# Varying a nanobody against a MobA-like NTP transferase domain protein

Target, a MobA-like NTP transferase domain containing protein from Eubacteriales: MKIEGIILAAGFSSRARTFKMALDFKGKTVIERSVDSMKSCCSKIYVISGYRREIIEEILKGYEDVDVVFNENFKEGMFSSVKAGIKKLRGDKFFLTPGDYPAVKEDTYKALLTLSKDVVIPTFKGKKGHPILMNTPVAREILSSDNYSNLKEFTISKGFSTVEVQDMGILRDIDTIQDYEDLLNLKY

Starting binder, a nanobody of 119 residues: QVQLQESGGGLVQAGGSLRLSCAASGYTLRIVGAGWYRQAPGKEREFVAAILQRSRTLYADSVKGRFTISRDNAKNTVYLQMNSLKPEDTAVYYCAALILAGYSGDFYWGQGTQVTVSS

The two are predicted to dock like this:
């Protein structure tokens, strides 16, 4: 079984999303932490970039089996980046996560792999979070169908299973500077 | 309104040195990270160097060992020391920074400064 990863790092927001990926989180950048937690479960990781892709490329330059993929349509929104990542996949299953979830634990990735379902979503205290595990052939419908405007619509349409995890990091992105400071001060 | 102003560009002989400065002005500011990019005529803008938190520095391969990025937080200024300059370093150099104001942060570009390296 070949497991791959997609990390969404395309900056379409005026809030300099790419530089948020470069913020320090416990001695590594936010994007490096996101890659590190996924890496042991994946044969290959695709980091989907857009605005300021050069910084992401330089940060990840020393990582093996991690490709930075430019999404030329990044201004169309996050779903275009999801599609760009799915186009690169060659394996059986894949994880998908935004790159600004630096506190997700490696054990969460391992927990998702315990279920043999087409779509698996982690929960913490009953709330759904990231990353999401999907069957690659099933997710390719996203490329061939106009029925979905976002990933949530697809996962509801296909149905999903959940795995409760002891990882608050699945719910904690960095959207504001306050989010970042809050995460830095948490003990996890 | 926040602005970035580059200075220090000019004409220099191959093998020479220049120091670029990028000063942030405006409201009360905090520079979280900053970088330098360059664009030669007819080419895409390319990454040169960045300075991140914890003084972590990043350099394009073409400038490693020759260029040094640094910052002075008291002056809200970022510097690029360029040594052993080559004709292929000729470009307009742009400063870019993530700058915090209150609860939000924005990415800003400077207007650019010309660096010309003659052989």
């Amino acid at each position: 079984m070949k497991i791959e990863g997609i990390i969404l790092a395309a900056g379409f927001s005026s809030r300099a999303r790419t530089f948020k990926m470069a913020l320090d989180f416990k001695g590594k950048t936010v994007i490096e932490r996101s890659v590190d937690s996924m890496k042991s479960c994946c044969s290959k990781i695709y980091v989907i970039s857009g605005y300021r892709r050069e910084i992401i490329e330089e940060i990840l330059k020393g990582y093996e089996d991690v490709d930075v993929v430019f999404n030329e349509n990044f201004k169309e929104g996050m779903f275009s980046s999801v599609k760009a990542g799915i186009k690169k996949l060659r394996g059986d299953k894949f994880f998908l996560t935004p790159g600004d979830y630096p506190a997700v634990k490696e054990d969460t990735y391992k927990a998702l792999l315990t279920l043999s379902k087409d779509v698996v979503i982690p929960t913490f205290k009953g709330k759904k979070g990231h990353p999401i595990l999907m069957n690659t052939p099933v997710a390719r419908e996203i490329l061939s169908s106009d029925n979905y405007s976002n990933l949530k619509e697809f996962t509801i349409s296909k149905g999903f299973s959940t795995v409760e995890v002891q990882d608050m990091g699945i719910l904690r992105d960095i959207d504001t500077i306050q989010d970042y400071e809050d995460l830095l001060n948490l003990k996890y | 309104q926040v602005q970035l102003q580059e200075s220090g560009g000019g004409l220099v002989q191959a093998g020479g040195s220049l120091r670029l400065s990028c000063a942030a002005s405006g409201y009360t500011l905090r520079i979280v990270g900053a970088g330098w990019y360059r664009q030669a005529p007819g080419k895409e803008r390319e990454f040169v160097a960045a300075i991140l938190q914890r003084s972590r520095t990043l350099y394009a391969d073409s400038v490693k060992g020759r260029f040094t990025i640094s910052r002075d937080n008291a002056k809200n200024t970022v510097y690029l020391q360029m040594n052993s300059l080559k004709p292929e370093d000729t470009a307009v150099y742009y400063c870019a920074a993530l700058i915090l104001a209150g609860y939000s942060g924005d990415f800003y570009w400077g207007q650019g400064t010309q660096v010309t390296v003659s052989s």

The site spanned several target helices and their neighboring loops. It offered hydrophobic surface at Phe19, Ala22, Leu23, Ile55, Ile59 and Ile177, along with charged side chains such as Arg15, Asp24, Glu32 and Glu58. The nanobody met it with all three binding loops (CDR1, CDR2 and CDR3) and part of its framework.

Every structure here was predicted, and every statement about binding was inferred from those models without any measurement. Each round altered the running best, which at first was the starting design.

## Round 1: R54N

Binder Arg54, in CDR2, lay against target Asp24 and formed a salt bridge with it. Substituting asparagine seemed to diminish predicted affinity. The variant could not be placed reliably on the target, so its contacts were unknown. Asparagine is shorter and uncharged, and it probably could not replace the ion pair. The substitution was dropped.

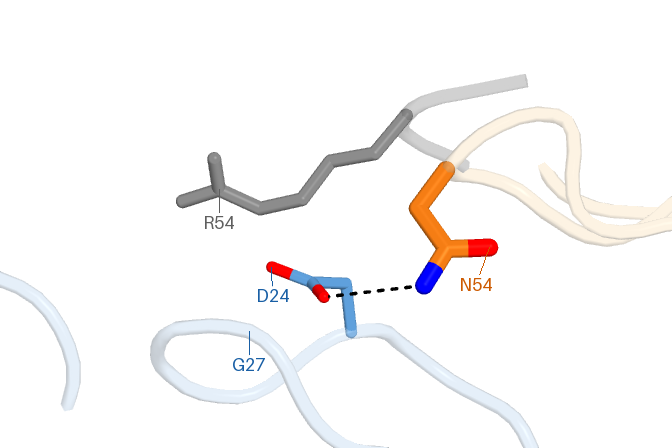
R54N beside target Asp24 and Gly27, with the old side chain in gray, the new one in orange and target residues in blue. Each close-up shows one of several predicted models, with close polar atoms joined by dashes; the description keeps to bonds found in a majority of the models.

## Round 2: R54Q

The same arginine, partner to target Asp24, was next changed to glutamine. With R54Q in place, the binder was predicted to underperform the running best by a wide margin. Again no dependable pose emerged. Glutamine reaches farther than asparagine but is also neutral, suggesting that a polar amide was no substitute for a positive charge here. Arg54 stayed.

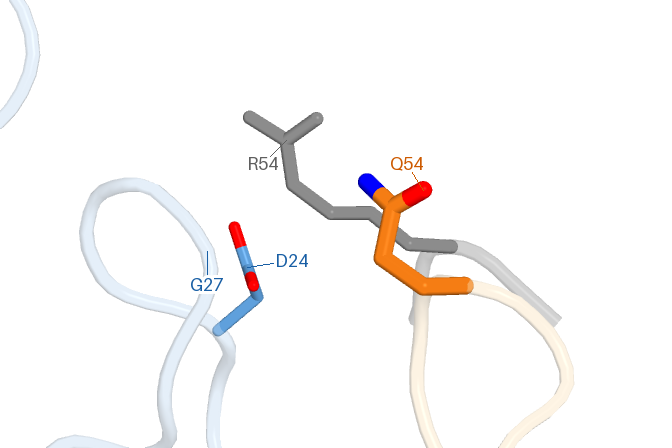
R54Q beside target Asp24 and Gly27.

## Round 3: S104K

Binder Ser104, a CDR3 residue with no consistent target contact, became lysine. Carrying S104K, the modelled complex appeared about as stable as the running best. The lysine found no lasting partner either, which probably explained why the added charge made so little difference. It was not kept.

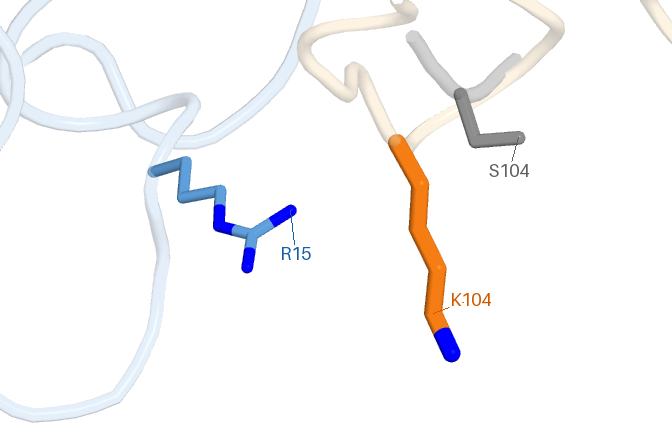
S104K, shown with target Arg15.

## Round 4: Q53N and D106E

In CDR2, binder Gln53 rested on target Asp24 and hydrogen bonded to both its backbone and target Tyr180. In CDR3, binder Asp106 formed a salt bridge with target Arg15. Together, Q53N and D106E seemed to diminish predicted affinity sharply.

The models gave no trustworthy arrangement of the pair. Each substitution preserved a functional group while changing its reach by one carbon, which can be enough to spoil a polar contact. Their effects could not be separated, and both were discarded.

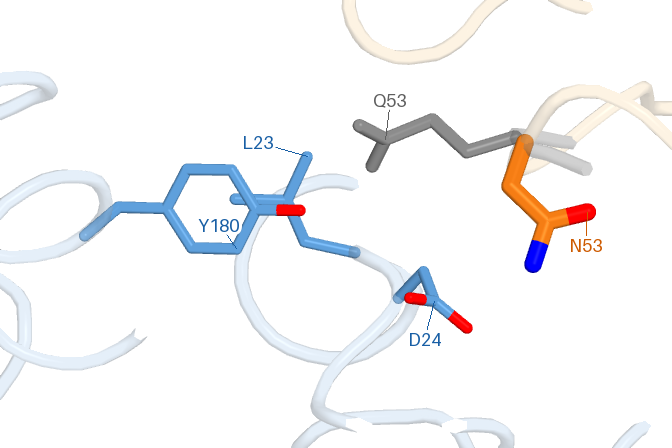
Q53N among target Leu23, Asp24 and Tyr180.

## Round 5: S104R

Binder Ser104, still without a regular partner on the target, was replaced by arginine. With S104R in place, the binder roughly matched the running best in the predictions. Like lysine, arginine made no persistent contact, so this position seemed to lie outside the working interface. Serine was retained.

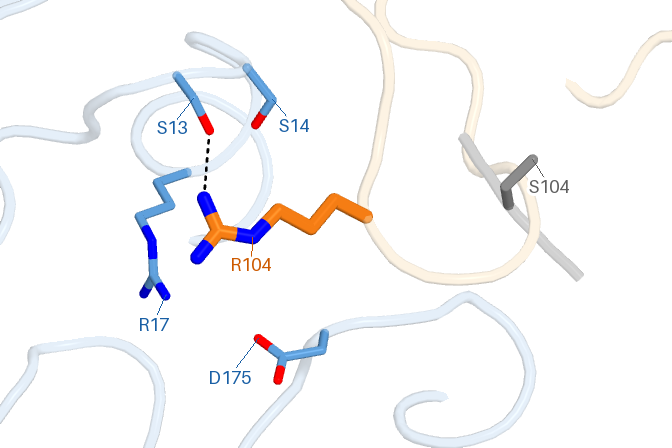
S104R with target Ser13, Ser14, Arg17 and Asp175, the old binder overlaid on the new pose.

## Round 6: L52F and Q53N

Two CDR2 neighbors changed: Leu52, which touched target Ala22, and Gln53, which hydrogen bonded to target Asp24 and Tyr180. Carrying L52F and Q53N, the modelled complex appeared far less stable than the running best.

Its geometry was too uncertain to read. The phenyl ring may have crowded the target, or asparagine may have fallen short of its partners. Q53N had now featured in two poor variants, though never alone. Neither substitution was kept.

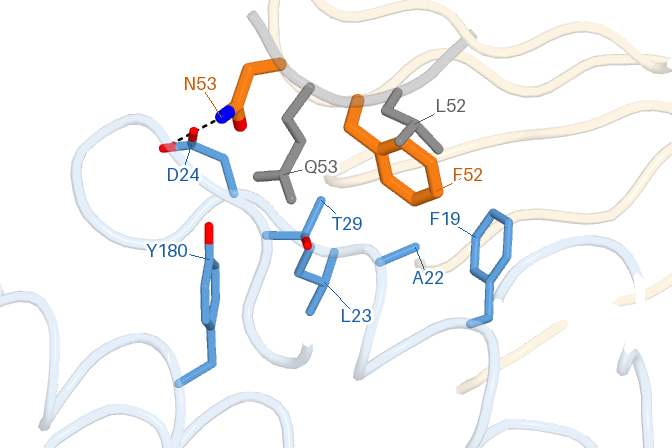
L52F and Q53N with target Phe19, Ala22, Leu23, Asp24, Thr29 and Tyr180.

## Round 7: G33V

Binder Gly33, in CDR1, only grazed target Phe19. Changing it to valine seemed to enhance predicted affinity, and this variant became the running best.

The valine itself just brushed target Ala22. Elsewhere, binder Leu52 gained contact with target Ile59, and binder Arg56 hydrogen bonded to that residue's backbone. Valine may have added useful hydrophobic bulk or steadied the loop, since its slight direct contact hardly explained the gain.

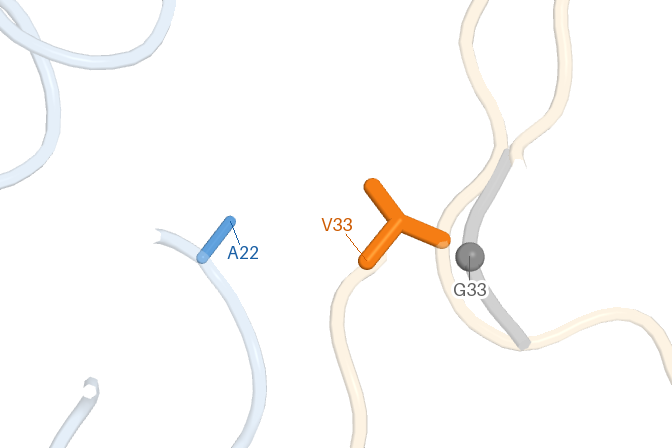
G33V next to target Ala22.

## Round 8: L58Y and Y103S

Binder Leu58, in CDR2, leaned on target Glu58, while Tyr103, in CDR3, skimmed target Ile177 and Gln178. With L58Y and Y103S in place, the binder was predicted to outperform the running best by a large margin. Both were carried forward.

Tyr58 covered target Glu58 and Ile59, whereas Ser103 scarcely reached target Gln178. Framework Tyr37 gained contacts with target Arg15 and Phe19 and a hydrogen bond to Glu54. The two Ile59 contacts from round 7 disappeared, as did that between binder Trp109 and target Arg52. The broader ring at position 58 may have seated the binder better, but this round could not divide the credit.

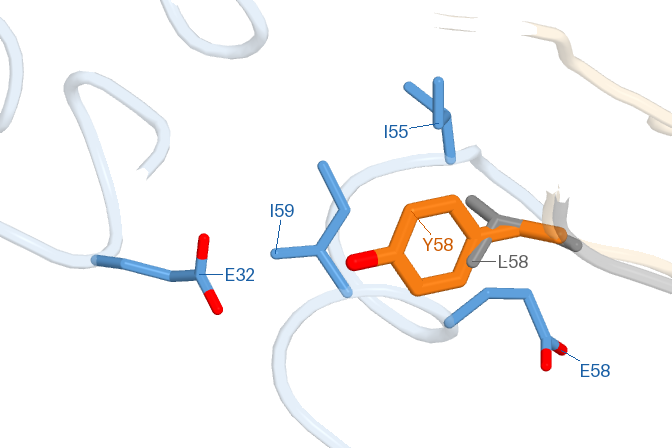
L58Y with target Glu32, Ile55, Glu58 and Ile59.

## Round 9: S104R and F107S

In CDR3, binder Phe107 nestled against target Arg15, Ala16 and Phe19, while Ser104 had no regular contact. Carrying S104R and F107S, the modelled complex appeared much less stable than the running best.

No convincing binding mode remained. Because S104R alone had been neutral in the starting design, the likelier cause was trading a large aromatic ring for a small polar group. The pair was set aside.

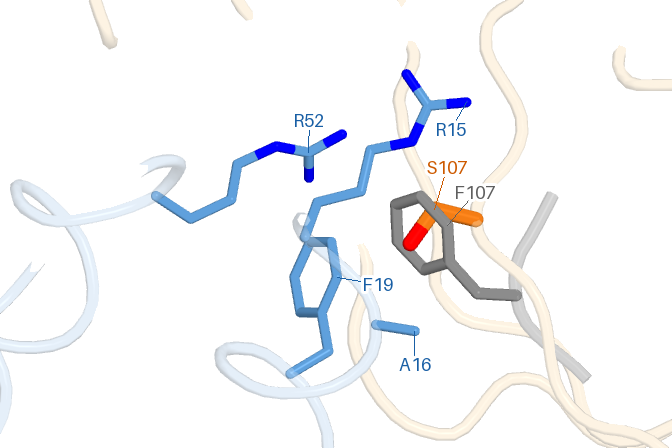
F107S with target Arg15, Ala16, Phe19 and Arg52.

## Round 10: V33A

In the running best, binder Val33 now sat against target Phe19. Trimming it to alanine seemed to diminish predicted affinity.

Alanine still touched Phe19, but binder Tyr37 and Ala96 lost their contacts with that ring, and binder Arg56 lost its salt bridge to target Glu32. Valine's branched side chain therefore appeared to help position the surrounding interface, and it was retained.

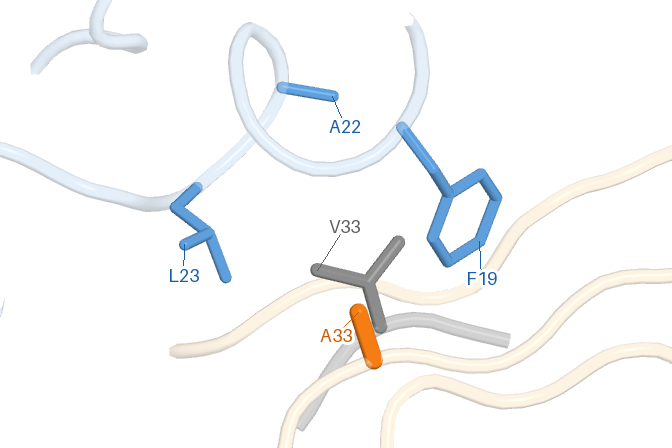
V33A facing target Phe19, Ala22 and Leu23.

## Round 11: R54H and S103L

Binder Arg54 paired with target Asp24 and also contacted Gly27, while binder Ser103 lay at the fringe of target Gln178. With R54H and S103L in place, the binder was predicted to fall far below the running best.

The models did not settle on a pose. Histidine is short and mostly uncharged at neutral pH, so a lost salt bridge would fit rounds 1 and 2, although the leucine could also have contributed. Both were dropped.

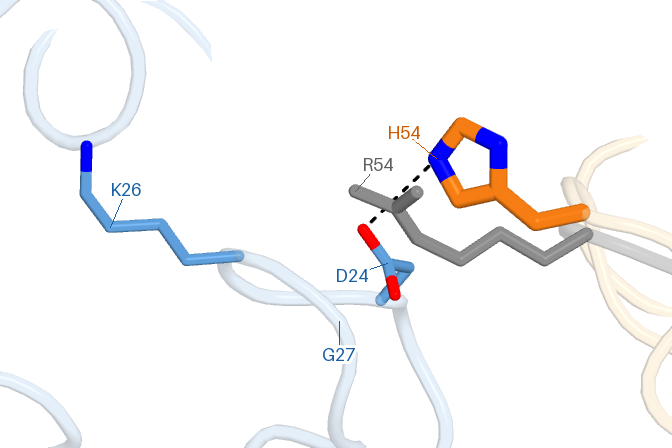
R54H near target Asp24, Lys26 and Gly27.

## Round 12: Y58L and F107E

Binder Tyr58 lay across target Glu58 and Ile59, and binder Phe107 across target Arg15, Ala16 and Phe19. Carrying Y58L and F107E, the modelled complex appeared less stable than the running best.

Leu58 reached only target Glu58. Glu107 still touched target Ala16 and Phe19 and formed a salt bridge with Arg52. Binder Asp106 paired with target Arg15, and Trp109 regained target Arg52, but binder Tyr37 lost everything it had gained in round 8. The added ion pairs apparently did not make up for the lost aromatic packing. Neither substitution could be blamed alone, and neither was kept.

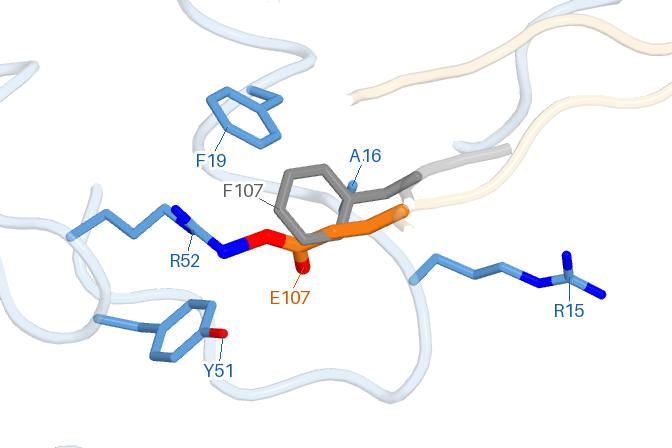
F107E with target Arg15, Ala16, Phe19, Tyr51 and Arg52.

## Round 13: V33P

Binder Val33, in contact with target Phe19, became proline. V33P seemed to diminish predicted affinity greatly.

Proline kept that contact, yet binder Tyr37 lost its hold on target Arg15, Phe19 and Glu54. Proline restricts the backbone and lacks an amide hydrogen, so it may have distorted the strand leading to Tyr37. As with alanine, merely touching Phe19 was not enough, and valine stayed.

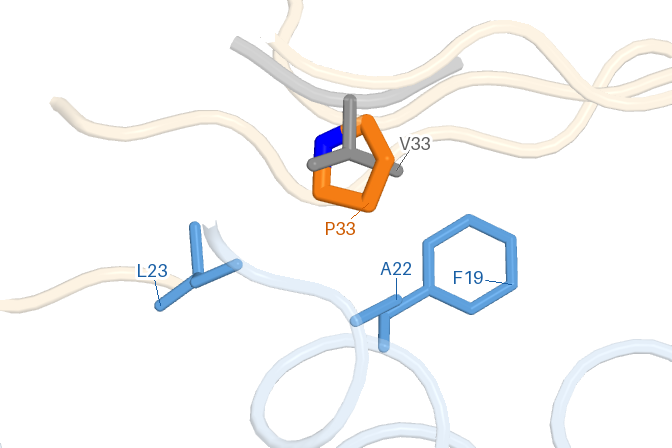
V33P facing target Phe19, Ala22 and Leu23.

## Round 14: G105M

Binder Gly105, in CDR3, made only glancing contact with target Ile177. Carrying G105M, the modelled complex appeared more stable than the running best, and the substitution was adopted.

Methionine packed against both Leu23 and Ile177 of the target. Its flexible, nonpolar side chain probably filled space that glycine had left empty, outweighing the loss of a backbone hydrogen bond between framework Phe47 and target Arg53.

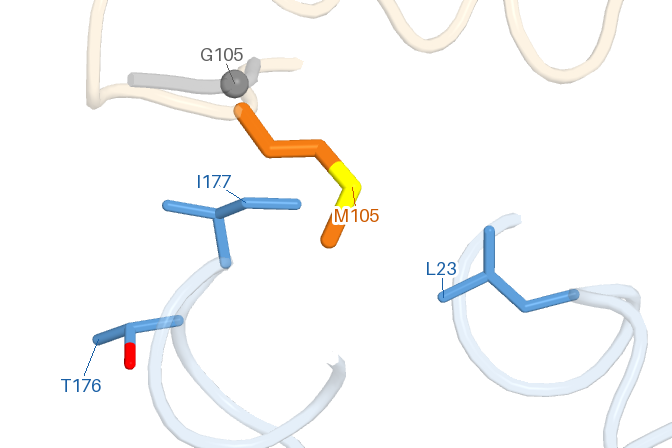
G105M with target Leu23, Thr176 and Ile177.

## Round 15: R56L

Binder Arg56, in CDR2, formed a salt bridge with target Glu32. With R56L in place, the binder was predicted to underperform the running best severely.

It could no longer be positioned with confidence. Leucine offers a carboxylate neither charge nor side-chain hydrogen bonds, so the result suggested a second important ion pair in CDR2. Arg56 was retained.

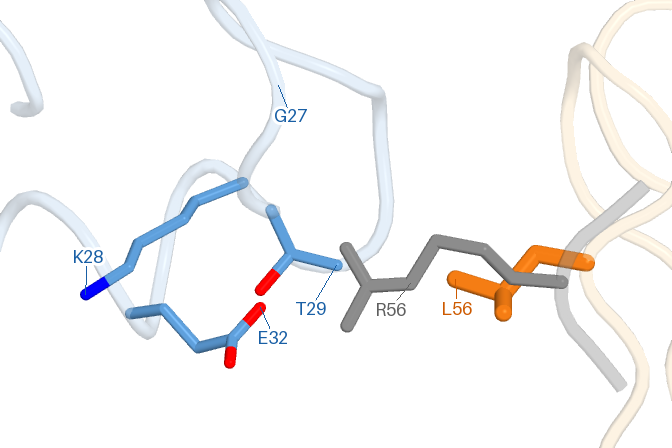
R56L near target Gly27, Lys28, Thr29 and Glu32.

## Round 16: Y58R

Binder Tyr58, resting on target Glu58 and Ile59, became arginine. Y58R seemed to diminish predicted affinity.

Arginine touched the same two residues without forming a salt bridge. Binder Glu46 and Phe47 gained contacts with target Arg53, but binder Leu52 left target Ala22, and binder Lys64 lost its salt bridge to target Glu58. A flat ring seemed to suit this helix better than another positive charge, so tyrosine stayed.

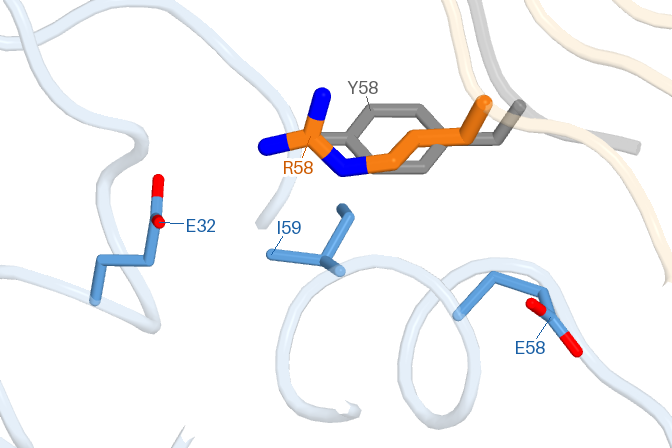
Y58R with target Glu32, Glu58 and Ile59.

## Round 17: A50I and Y58G

In CDR2, binder Ala50 touched target Ile55, and Tyr58 covered target Glu58 and Ile59. Carrying A50I and Y58G, the modelled complex appeared far less stable than the running best.

Ile50 reached target Ile55 and Glu58, Gly58 made almost no contact, and the binder shifted. Its Leu52 and Arg56 engaged target Ile59, and Met105 met target Lys20. However, binder Val33 came away from target Phe19 and Ala22, and Tyr37 from target Arg15. Adding bulk at one position while removing it nearby may have tilted the binder. Both substitutions were discarded.

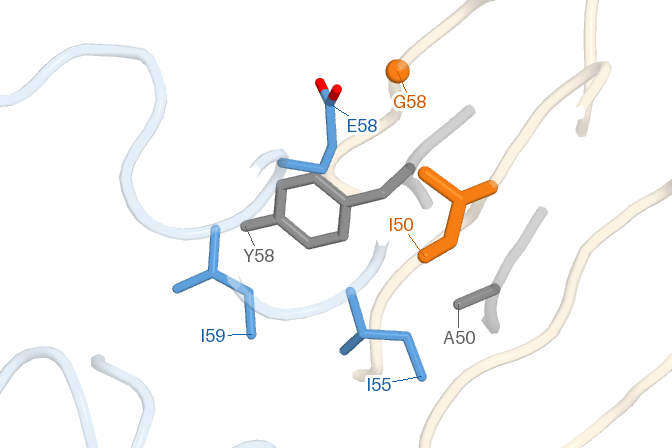
A50I and Y58G with target Ile55, Glu58 and Ile59.

## The best design

The overall best was the round 14 variant, which carried G33V, L58Y, Y103S and G105M. It was predicted to bind far better than the start, and its interface was modelled with confidence.

Final sequence: QVQLQESGGGLVQAGGSLRLSCAASGYTLRIVVAGWYRQAPGKEREFVAAILQRSRTYYADSVKGRFTISRDNAKNTVYLQMNSLKPEDTAVYYCAALILAGSSMDFYWGQGTQVTVSS

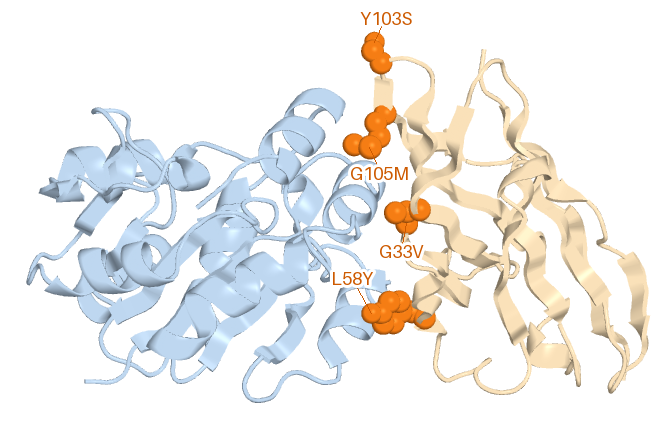
The whole final complex, with the target in pale blue, the binder in pale orange and side chains that differ from the start as orange spheres.

## What this target wants from a binder

The predictions favored arginine at binder positions 54 and 56, opposite target Asp24 and Glu32. Binder Gln53 added hydrogen bonds nearby, although its importance was tested only in paired substitutions.

They also favored close packing on the hydrophobic surface: binder Val33 against target Phe19, Ala22 and Leu23, and a long nonpolar Met105 against target Leu23 and Ile177. Aromatic residues carried much of the rest, with binder Tyr58 on target Glu58 and Ile59, and binder Phe107 and Tyr37 on target Arg15 and Phe19. Tyr37 was never substituted, but it lost contacts in several poorer variants.

The predictions disfavored replacing either CDR2 arginine, putting glycine, alanine or proline at position 33, and variants that gave up the rings at positions 58 or 107. Added positive charge at position 104, where it found no partner, brought no computed benefit.